# A helical minibinder against a Pseudomonas GAF domain-containing protein

The target was a GAF domain-containing protein from an unclassified Pseudomonas, possibly a single domain of it: MSTAVGAIVGSSLVSLYDGIGRQDREDILDCLSHAHAFASRYHDQRDDYSNWIFRYRTRLENRGCLLVSPIRHTPQVIFHPSELDAVTFNIIDSAGSRALASLAGAAWRSLKVNRHADRFFSNGSRDGELGRLQMVPCLSDSKGEVLILICAIRLTASVDTRDFDFWTDTRRDMLLRISGGVYHFDRAVYAGYREQIRMQLNANSDHAIKAFPI

The starting design was a 66-residue minibinder: QSASSRYEALENAAEALFDLIDYLKKNSGSSEYDEIIYALDRILDAVLDEIEQLEFDDGRRRRRFQ

Co-folded model of the target and the binder:
């Protein structure tokens, strides 16, 4: 039968679950890759993340990802990187569903096992930037309608973090900012852009999508 | 308007919208201008979309002549 698939698309950890057809899976991954490239054309993701994520989400909306429910989150202090699991689970469960939250959690845990995690979180920098990631669980309902949740995570610290190692769960005062929402993927709208997006991605093709088992 | 003049006008419009949105974000007390910023951003994305379409159409023309 179909199996859940994780994928890394730029700075996004995507999880695609049962019931999503092959065309929809390819379209979602291409759409996310397109939005990442588009936002990056106009904003430096590292130096201007708030505008980057805003552009990214708006482009997704203009390519058929219709916002259903926004994530509302007040910036929050955490003390251990391991707190991210529970915090993100609760936010995704509240904004979307437990199924979406569980799927995102499974992809997150698989990321640790499959040695892809270092690309999202690094040793710190002079600017206090610790990492950024979009967790993107996707489900299909019994009617074939596709939901995509974008949980955009930015983690910073107030001090020089050059000795920080995210994966050793070092205690540090960190500011967590989360944004995003639940989107309905309108495949008919996206279909009008599919060829153009594929041509644009092929013209600038790097190995930006990395699939792995959940 | 010619395609080149239209392209230039759209790029100038995009730059102005980027600047206006940035100004409002920096001068917002909390969420005071959020609805205006959202509306302007949707307009900006439409302008950028048109620029992208012009670039795509130009790419197809070059490919045809190969």

The site on the target was mostly helical. It combined the aromatic residues F38, Y42 and F54 with the arginines R41, R55, R59 and R63, and included H43 and D48 in loops and Q196, M199 and Q200 near the C-terminus. The binder met it mainly with helix 2, while helix 1 reached the target's Y42, H43, N51 and F54.

All structures and changes in binding described here were predicted by computation, and none was measured. Each candidate was made from the best design so far, called the parent, and compared with it.

## The middle of helix 2 and its surroundings

The first candidate carried D45->E. The binder's D45 lay against the target's T58 and N62, with a hydrogen bond to N62 and a salt bridge to R59. The calculation strongly favored the edit, and this candidate became the parent. E45 kept those contacts and added a salt bridge to the target's R55, probably because the extra methylene let the carboxylate reach between the arginines. That seemed to outweigh the loss of contacts from the binder's I37 to the target's F54, and from its Y38 and R42 to the target's E61.

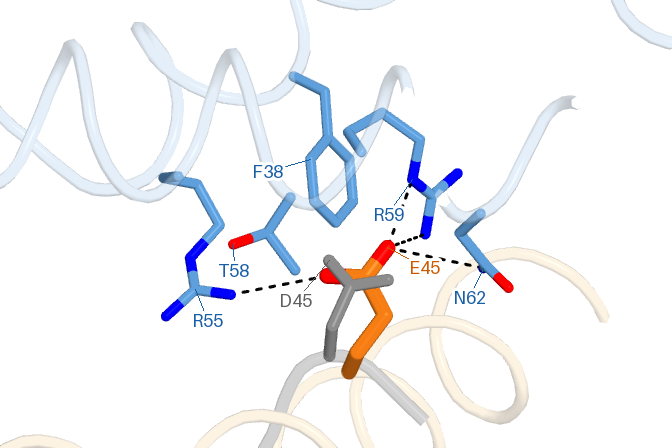
D45->E beside the target's R55, T58, R59 and N62, with the old side chain gray, the new one orange and target residues blue. The close-ups each come from a single predicted structure, whose polar contacts are dashed; the description keeps to bonds found in a majority of the models.

The next candidate combined F18->L and L54->V. In helix 1, F18 rested on the target's Y42 and H43, whereas the binder's L54 had no lasting contact with the target. The predicted effect was negative. L18 touched only Y42, V54 stayed clear of the target, and the binder's F56 lost the target's Q200, although new contacts formed elsewhere. A smaller residue at 18 or valine's poorer fit to a helix might have been responsible; the pair could not distinguish them.

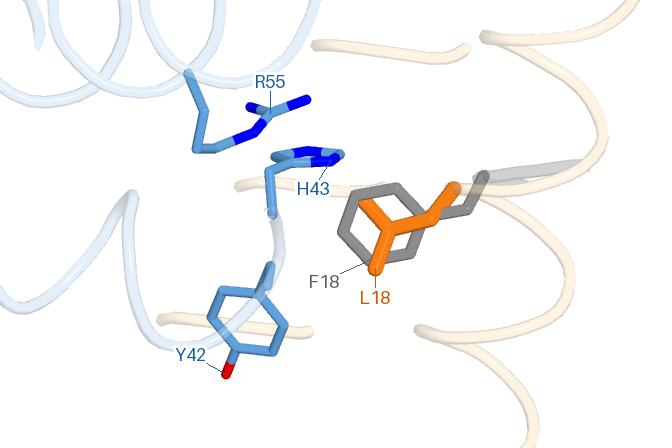
F18->L near the target's Y42, H43 and R55.

D41->N altered a binder aspartate that packed against the target's F54, paired with R55 and hydrogen-bonded to T58. The calculation was essentially indifferent, so the parent stayed. N41 kept the same partners, with a hydrogen bond to R55 replacing the salt bridge. Shape and hydrogen bonding apparently mattered more here than charge.

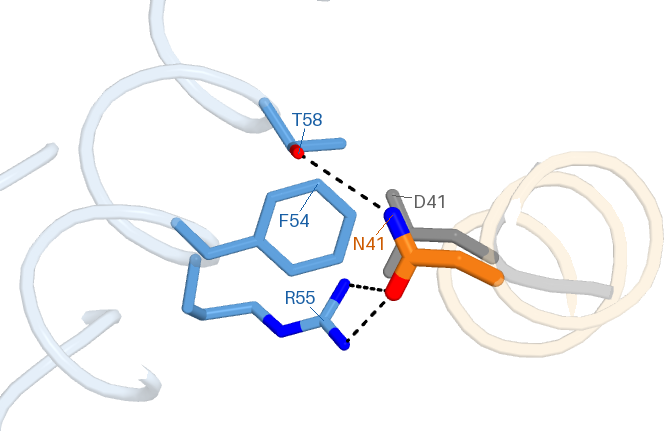
D41->N with the target's F54, R55 and T58.

D41->N was then paired with L48->G, at a binder leucine that sat on the target's F38 and Y42. The pair was expected to hurt badly, and no reliable bound arrangement emerged. Since D41->N alone had been neutral, suspicion fell on glycine, which removes the hydrophobic side chain and tends to loosen a helix.

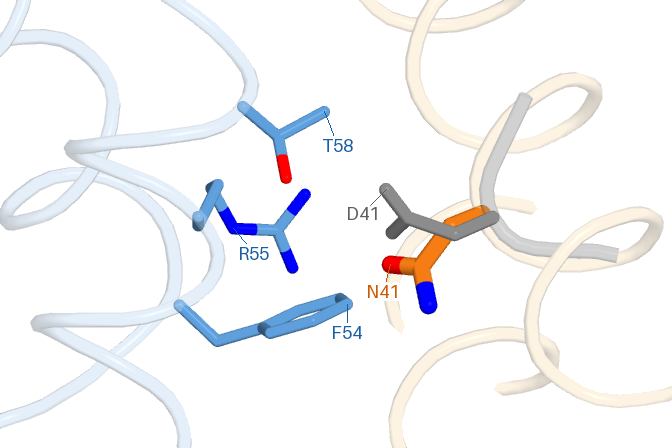
The D41->N edit of this pair, among the target's F54, R55 and T58.

L44->R and E45->Q came together. The binder's L44 leaned on the target's R55, and E45 bridged R55 and R59 while contacting T58 and N62. This candidate was heavily disfavored, and its placement on the target was uncertain. Adding a positive charge and removing a negative one beside target arginines was plausibly unfavorable, though neither edit was tested alone.

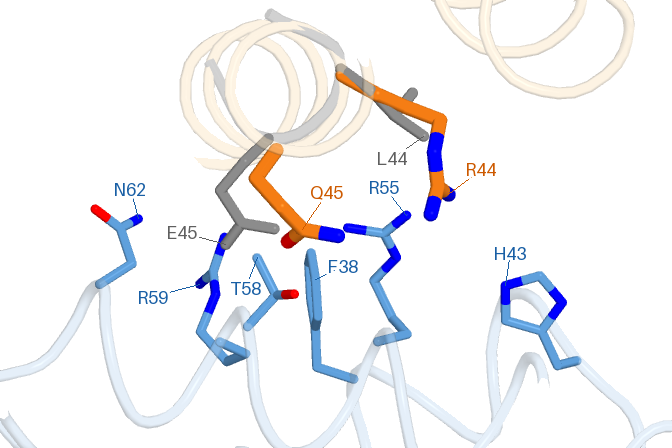
L44->R and E45->Q, laid onto the parent's pose near the target's R55, T58, R59 and N62.

## Helix 2 toward the target's R63 and Q200

E52->L replaced a binder glutamate that formed salt bridges with the target's R59 and R63 and a hydrogen bond with Q200. The modelled interface deteriorated. L52 packed against the target's F38 and Q200, while the binder's L44 lost the target's R55 and its F56 lost Q196. Neither the new packing nor a new hydrogen bond from the binder's Q53 to the target's Q196 seemed to repay the lost charge pairing.

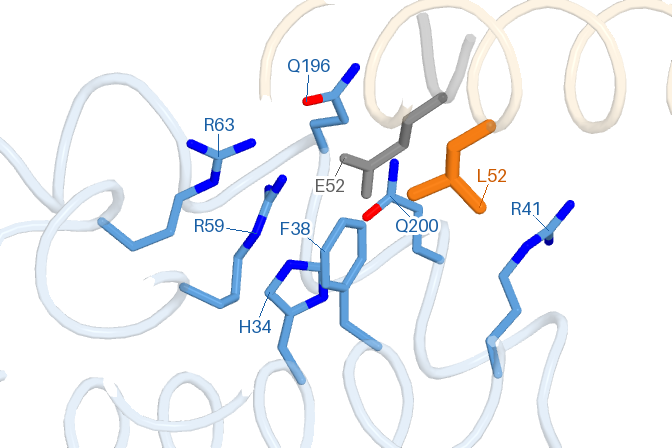
E52->L amid the target's F38, R59, R63 and Q200.

Another candidate joined D49->E with E52->Q. Both original binder residues paired with the target's R59 and R63; D49 also hydrogen-bonded to N62, and E52 to Q200. The predicted effect was strongly negative, with no dependable pose. Either the lost charge at 52 or the longer reach at 49 could have upset the network. Lengthening an aspartate, helpful at 45, did not rescue this pair.

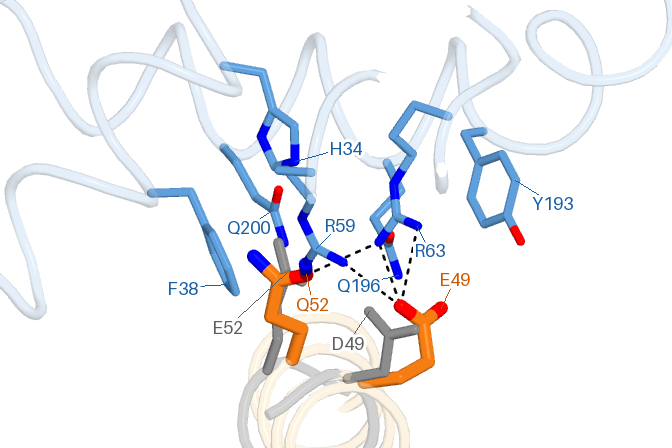
D49->E and E52->Q facing the target's R59, R63, Q196 and Q200.

Q53->L changed a binder residue that only grazed the target's Q196. The calculation disfavored it. L53 found no stable partner, and the binder's L44 came away from the target's R55. Leucine may have been left exposed where a polar side chain was comfortable, but the contacts explained little.

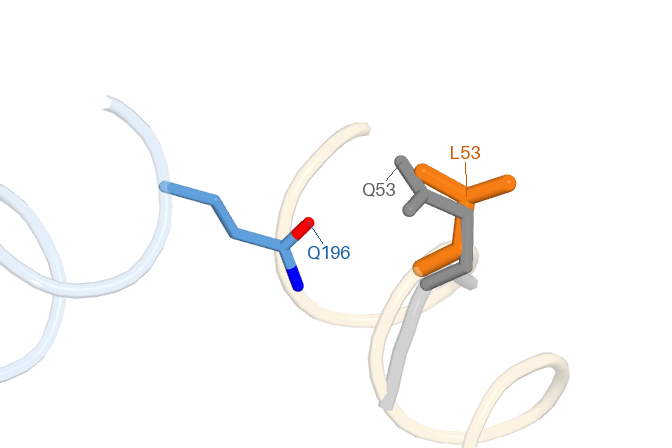
Q53->L near the target's Q196.

## Both helices along the aromatic surface and the arginines

I21->L was tried with D41->N. The binder's I21, in helix 1, had no regular contact with the target, while D41 engaged the target's F54, R55 and T58. The modelled interface improved, and the new parent carried both edits. L21 just brushed the target's R55, N41 made its earlier hydrogen bonds, and the binder's F56 lost the target's Q200. Because D41->N alone had changed little, the gain probably depended on L21, by itself or with N41. Better packing within the binder was a possible reason, as so faint a target contact hardly accounted for it.

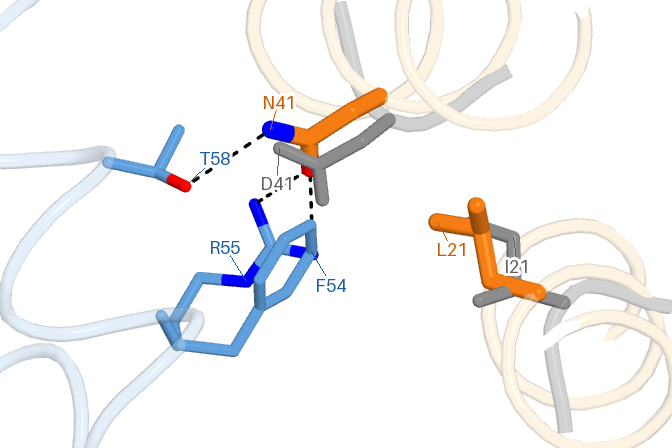
I21->L and D41->N with the target's F54, R55 and T58.

K25->W and D49->L followed. The binder's K25 hydrogen-bonded to the target's N51, and D49 held R59, R63 and N62. These edits were expected to do serious harm, and the binder could not be placed with confidence. Both put hydrophobic bulk where charged side chains had polar partners, so either might have been the cause.

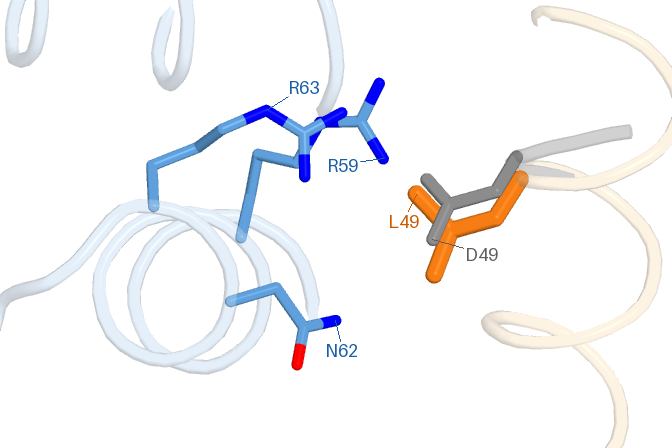
D49->L opposite the target's R59, N62 and R63.

E52->N and F56->N were applied to the binder glutamate that met the target's R59, R63 and Q200 and to the phenylalanine that covered Q196 and M199. The calculation went firmly against this candidate. N52 turned to hydrogen bonds with the target's R41 and Y42, and N56 made only glancing contact with Q200. Short amides apparently could not stand in for the salt bridges and the broad ring together.

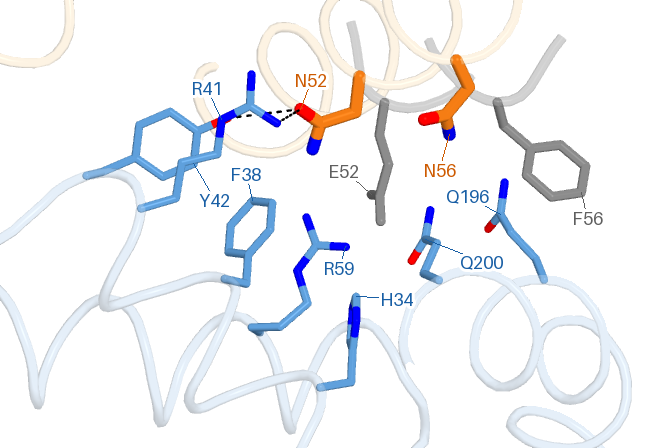
E52->N and F56->N among the target's R41, Y42, R59, Q196 and Q200.

F18->Y was combined with I37->V. The binder's F18 lay on the target's Y42 and H43, and I37 scarcely reached F54. The predicted effect was negative. Y18 kept its packing and added hydrogen bonds to the target's H43 and R55, and V37 settled on F54, but the binder's E45 and D49 lost their hydrogen bonds to the target's N62. The local gains may have shifted helix 2 unfavorably, though the edits could not be judged separately.

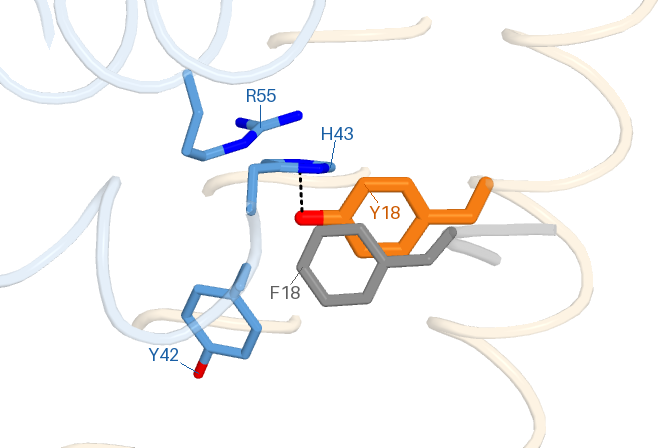
F18->Y beside the target's Y42, H43 and R55.

F18->L was next made alone, again replacing the binder ring that touched the target's Y42 and H43. It was expected to help, and it was carried into a new parent. L18 retained only Y42, the binder's D22 came close to the target's like-charged D48, and the binder's D49 lost its hydrogen bond to the target's N62. These contacts did not explain the gain. The result suggested that the earlier setback with F18->L came from L54->V, or that leucine at 18 needed the since-acquired L21 and N41.

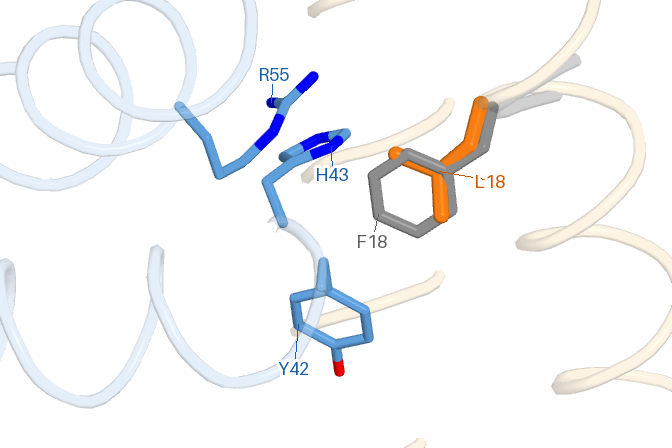
F18->L on its own, with the target's Y42, H43 and R55.

N41->I replaced the binder amide that rested on the target's F54 and hydrogen-bonded to R55 and T58. The calculation sharply disfavored it and gave no trustworthy pose. Aspartate and asparagine had both served here, so the position probably needed a small hydrogen-bonding group, which branched, nonpolar isoleucine could not supply.

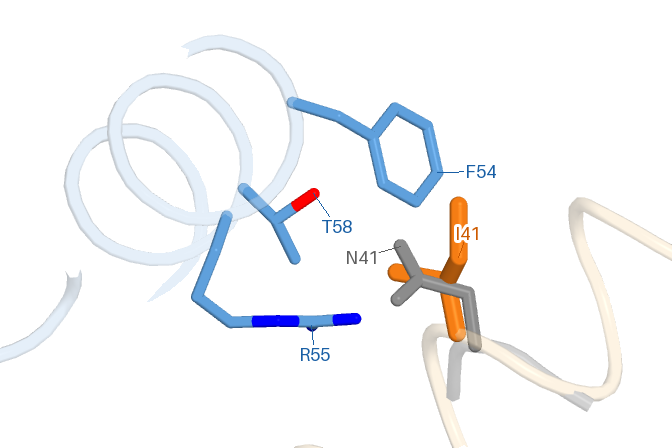
N41->I, laid onto the parent's pose beside the target's F54, R55 and T58.

## The region around the target's F38 and R59

E52->P altered the binder's link to the target's R59, R63 and Q200. The predicted effect was large and negative, and the bound geometry was unresolved. Proline removed the carboxylate and, lacking a backbone NH, probably also distorted helix 2.

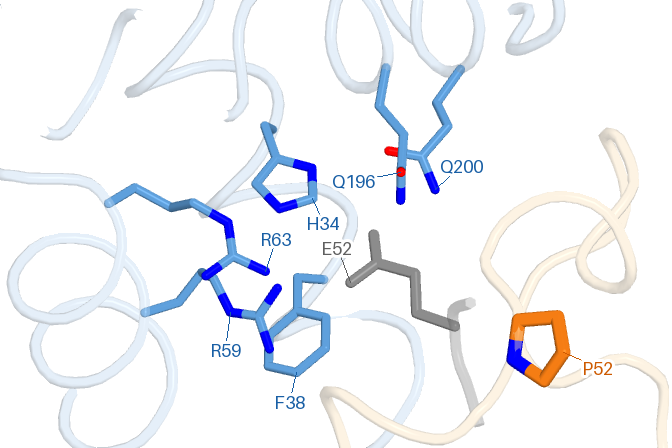
E52->P, laid onto the parent's pose near the target's F38, R59, R63 and Q200.

E52->L returned alongside R63->L. The binder's E52 had the same arginine and glutamine partners, while the binder's own R63, in a loop, had no persistent contact with the target. The modelled interface deteriorated markedly. L52 touched only the target's F38, L63 remained unengaged, and the binder's E45 lost its packing on the target's F38. The missing salt bridges again offered a likely reason. The drop exceeded that for E52->L alone, but both the added edit and the parent differed.

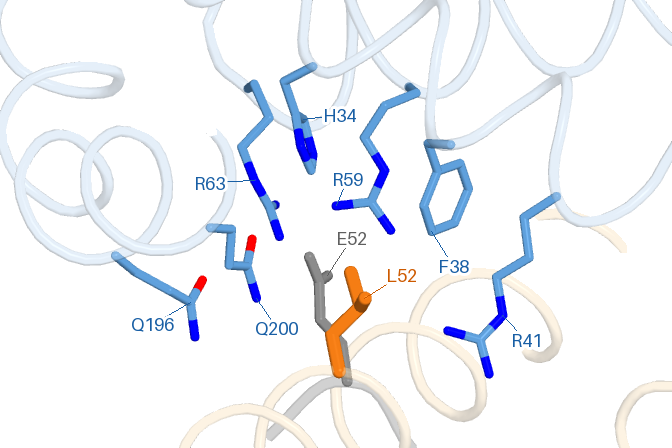
The E52->L edit of this pair, with the target's F38, R59, R63 and Q200.

L48->G with E52->L changed the binder's contact with the target's F38 and Y42 as well as its pairing with R59 and R63. The combination was expected to hurt greatly. G48 hardly reached the aromatic rings, and L52 packed on F38 alone. Farther off, the binder's K25 left the target's F54, and N41 lost its hydrogen bond to the target's T58. Giving up hydrophobic packing and salt bridges together seemed to loosen both helices' hold.

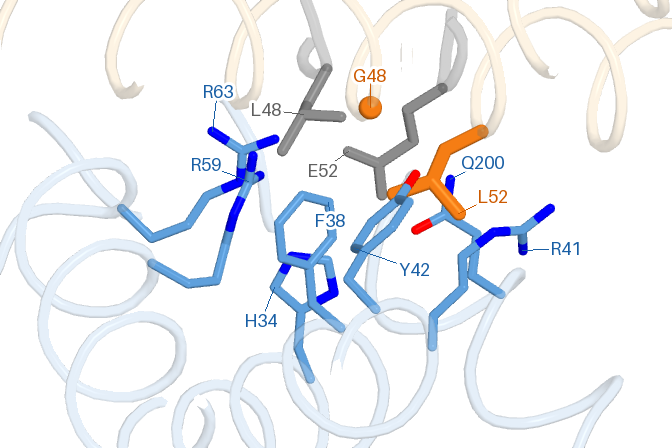
L48->G and E52->L beside the target's F38, Y42, R59 and R63.

## Helix 1 beside the target's N51

D22->A removed a binder carboxylate that hydrogen-bonded to the target's N51 but also sat near its negatively charged D48. The edit was strongly disfavored by the calculation. A22 made no lasting contact, and the binder's L18 lost the target's Y42, although L48 gained packing on the target's R55. The hydrogen bond may have helped position helix 1, and so been worth more than relief from the repulsion.

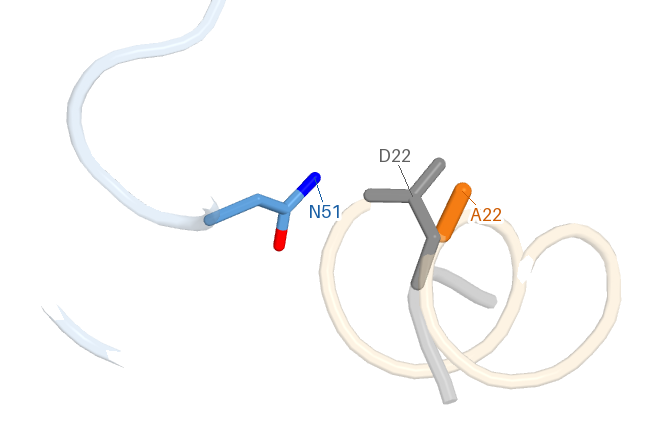
D22->A near the target's N51.

## The interface as a whole

The best design carried F18->L, I21->L, D41->N and D45->E. The calculation favored it over the start by a wide margin, and its interface was predicted with confidence.

Its sequence was: QSASSRYEALENAAEALLDLLDYLKKNSGSSEYDEIIYALNRILEAVLDEIEQLEFDDGRRRRRFQ

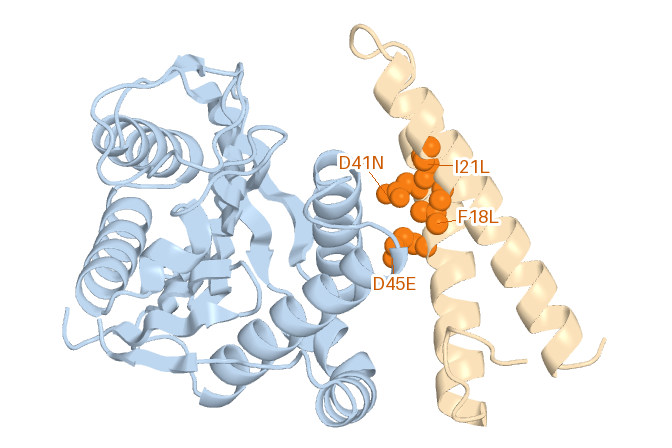
The final complex, with the target pale blue, the binder pale orange and the side chains changed from the start shown as orange spheres.

The predictions favored an acidic face on helix 2 opposite the target's R55, R59 and R63. Glutamate outperformed aspartate at binder position 45, and every candidate that replaced E52 fared worse. The binder's D49 completed this network, although it was changed only in pairs. Position 41 suited a small polar residue, aspartate or asparagine, able to engage the target's R55 and T58.

Around these, the favored design kept hydrophobic side chains: L48 on the target's F38 and Y42, L44 on R55, and F56 on Q196 and M199, all likewise tested only in paired edits. In helix 1, the predictions preferred leucine at 18 and probably at 21, with D22 and K25 retained as partners for the target's N51. They argued against glycine or proline in helix 2, against losing negative charge at 52 or adding positive charge near the arginines, and against nonpolar replacements at 22, 41 and 53.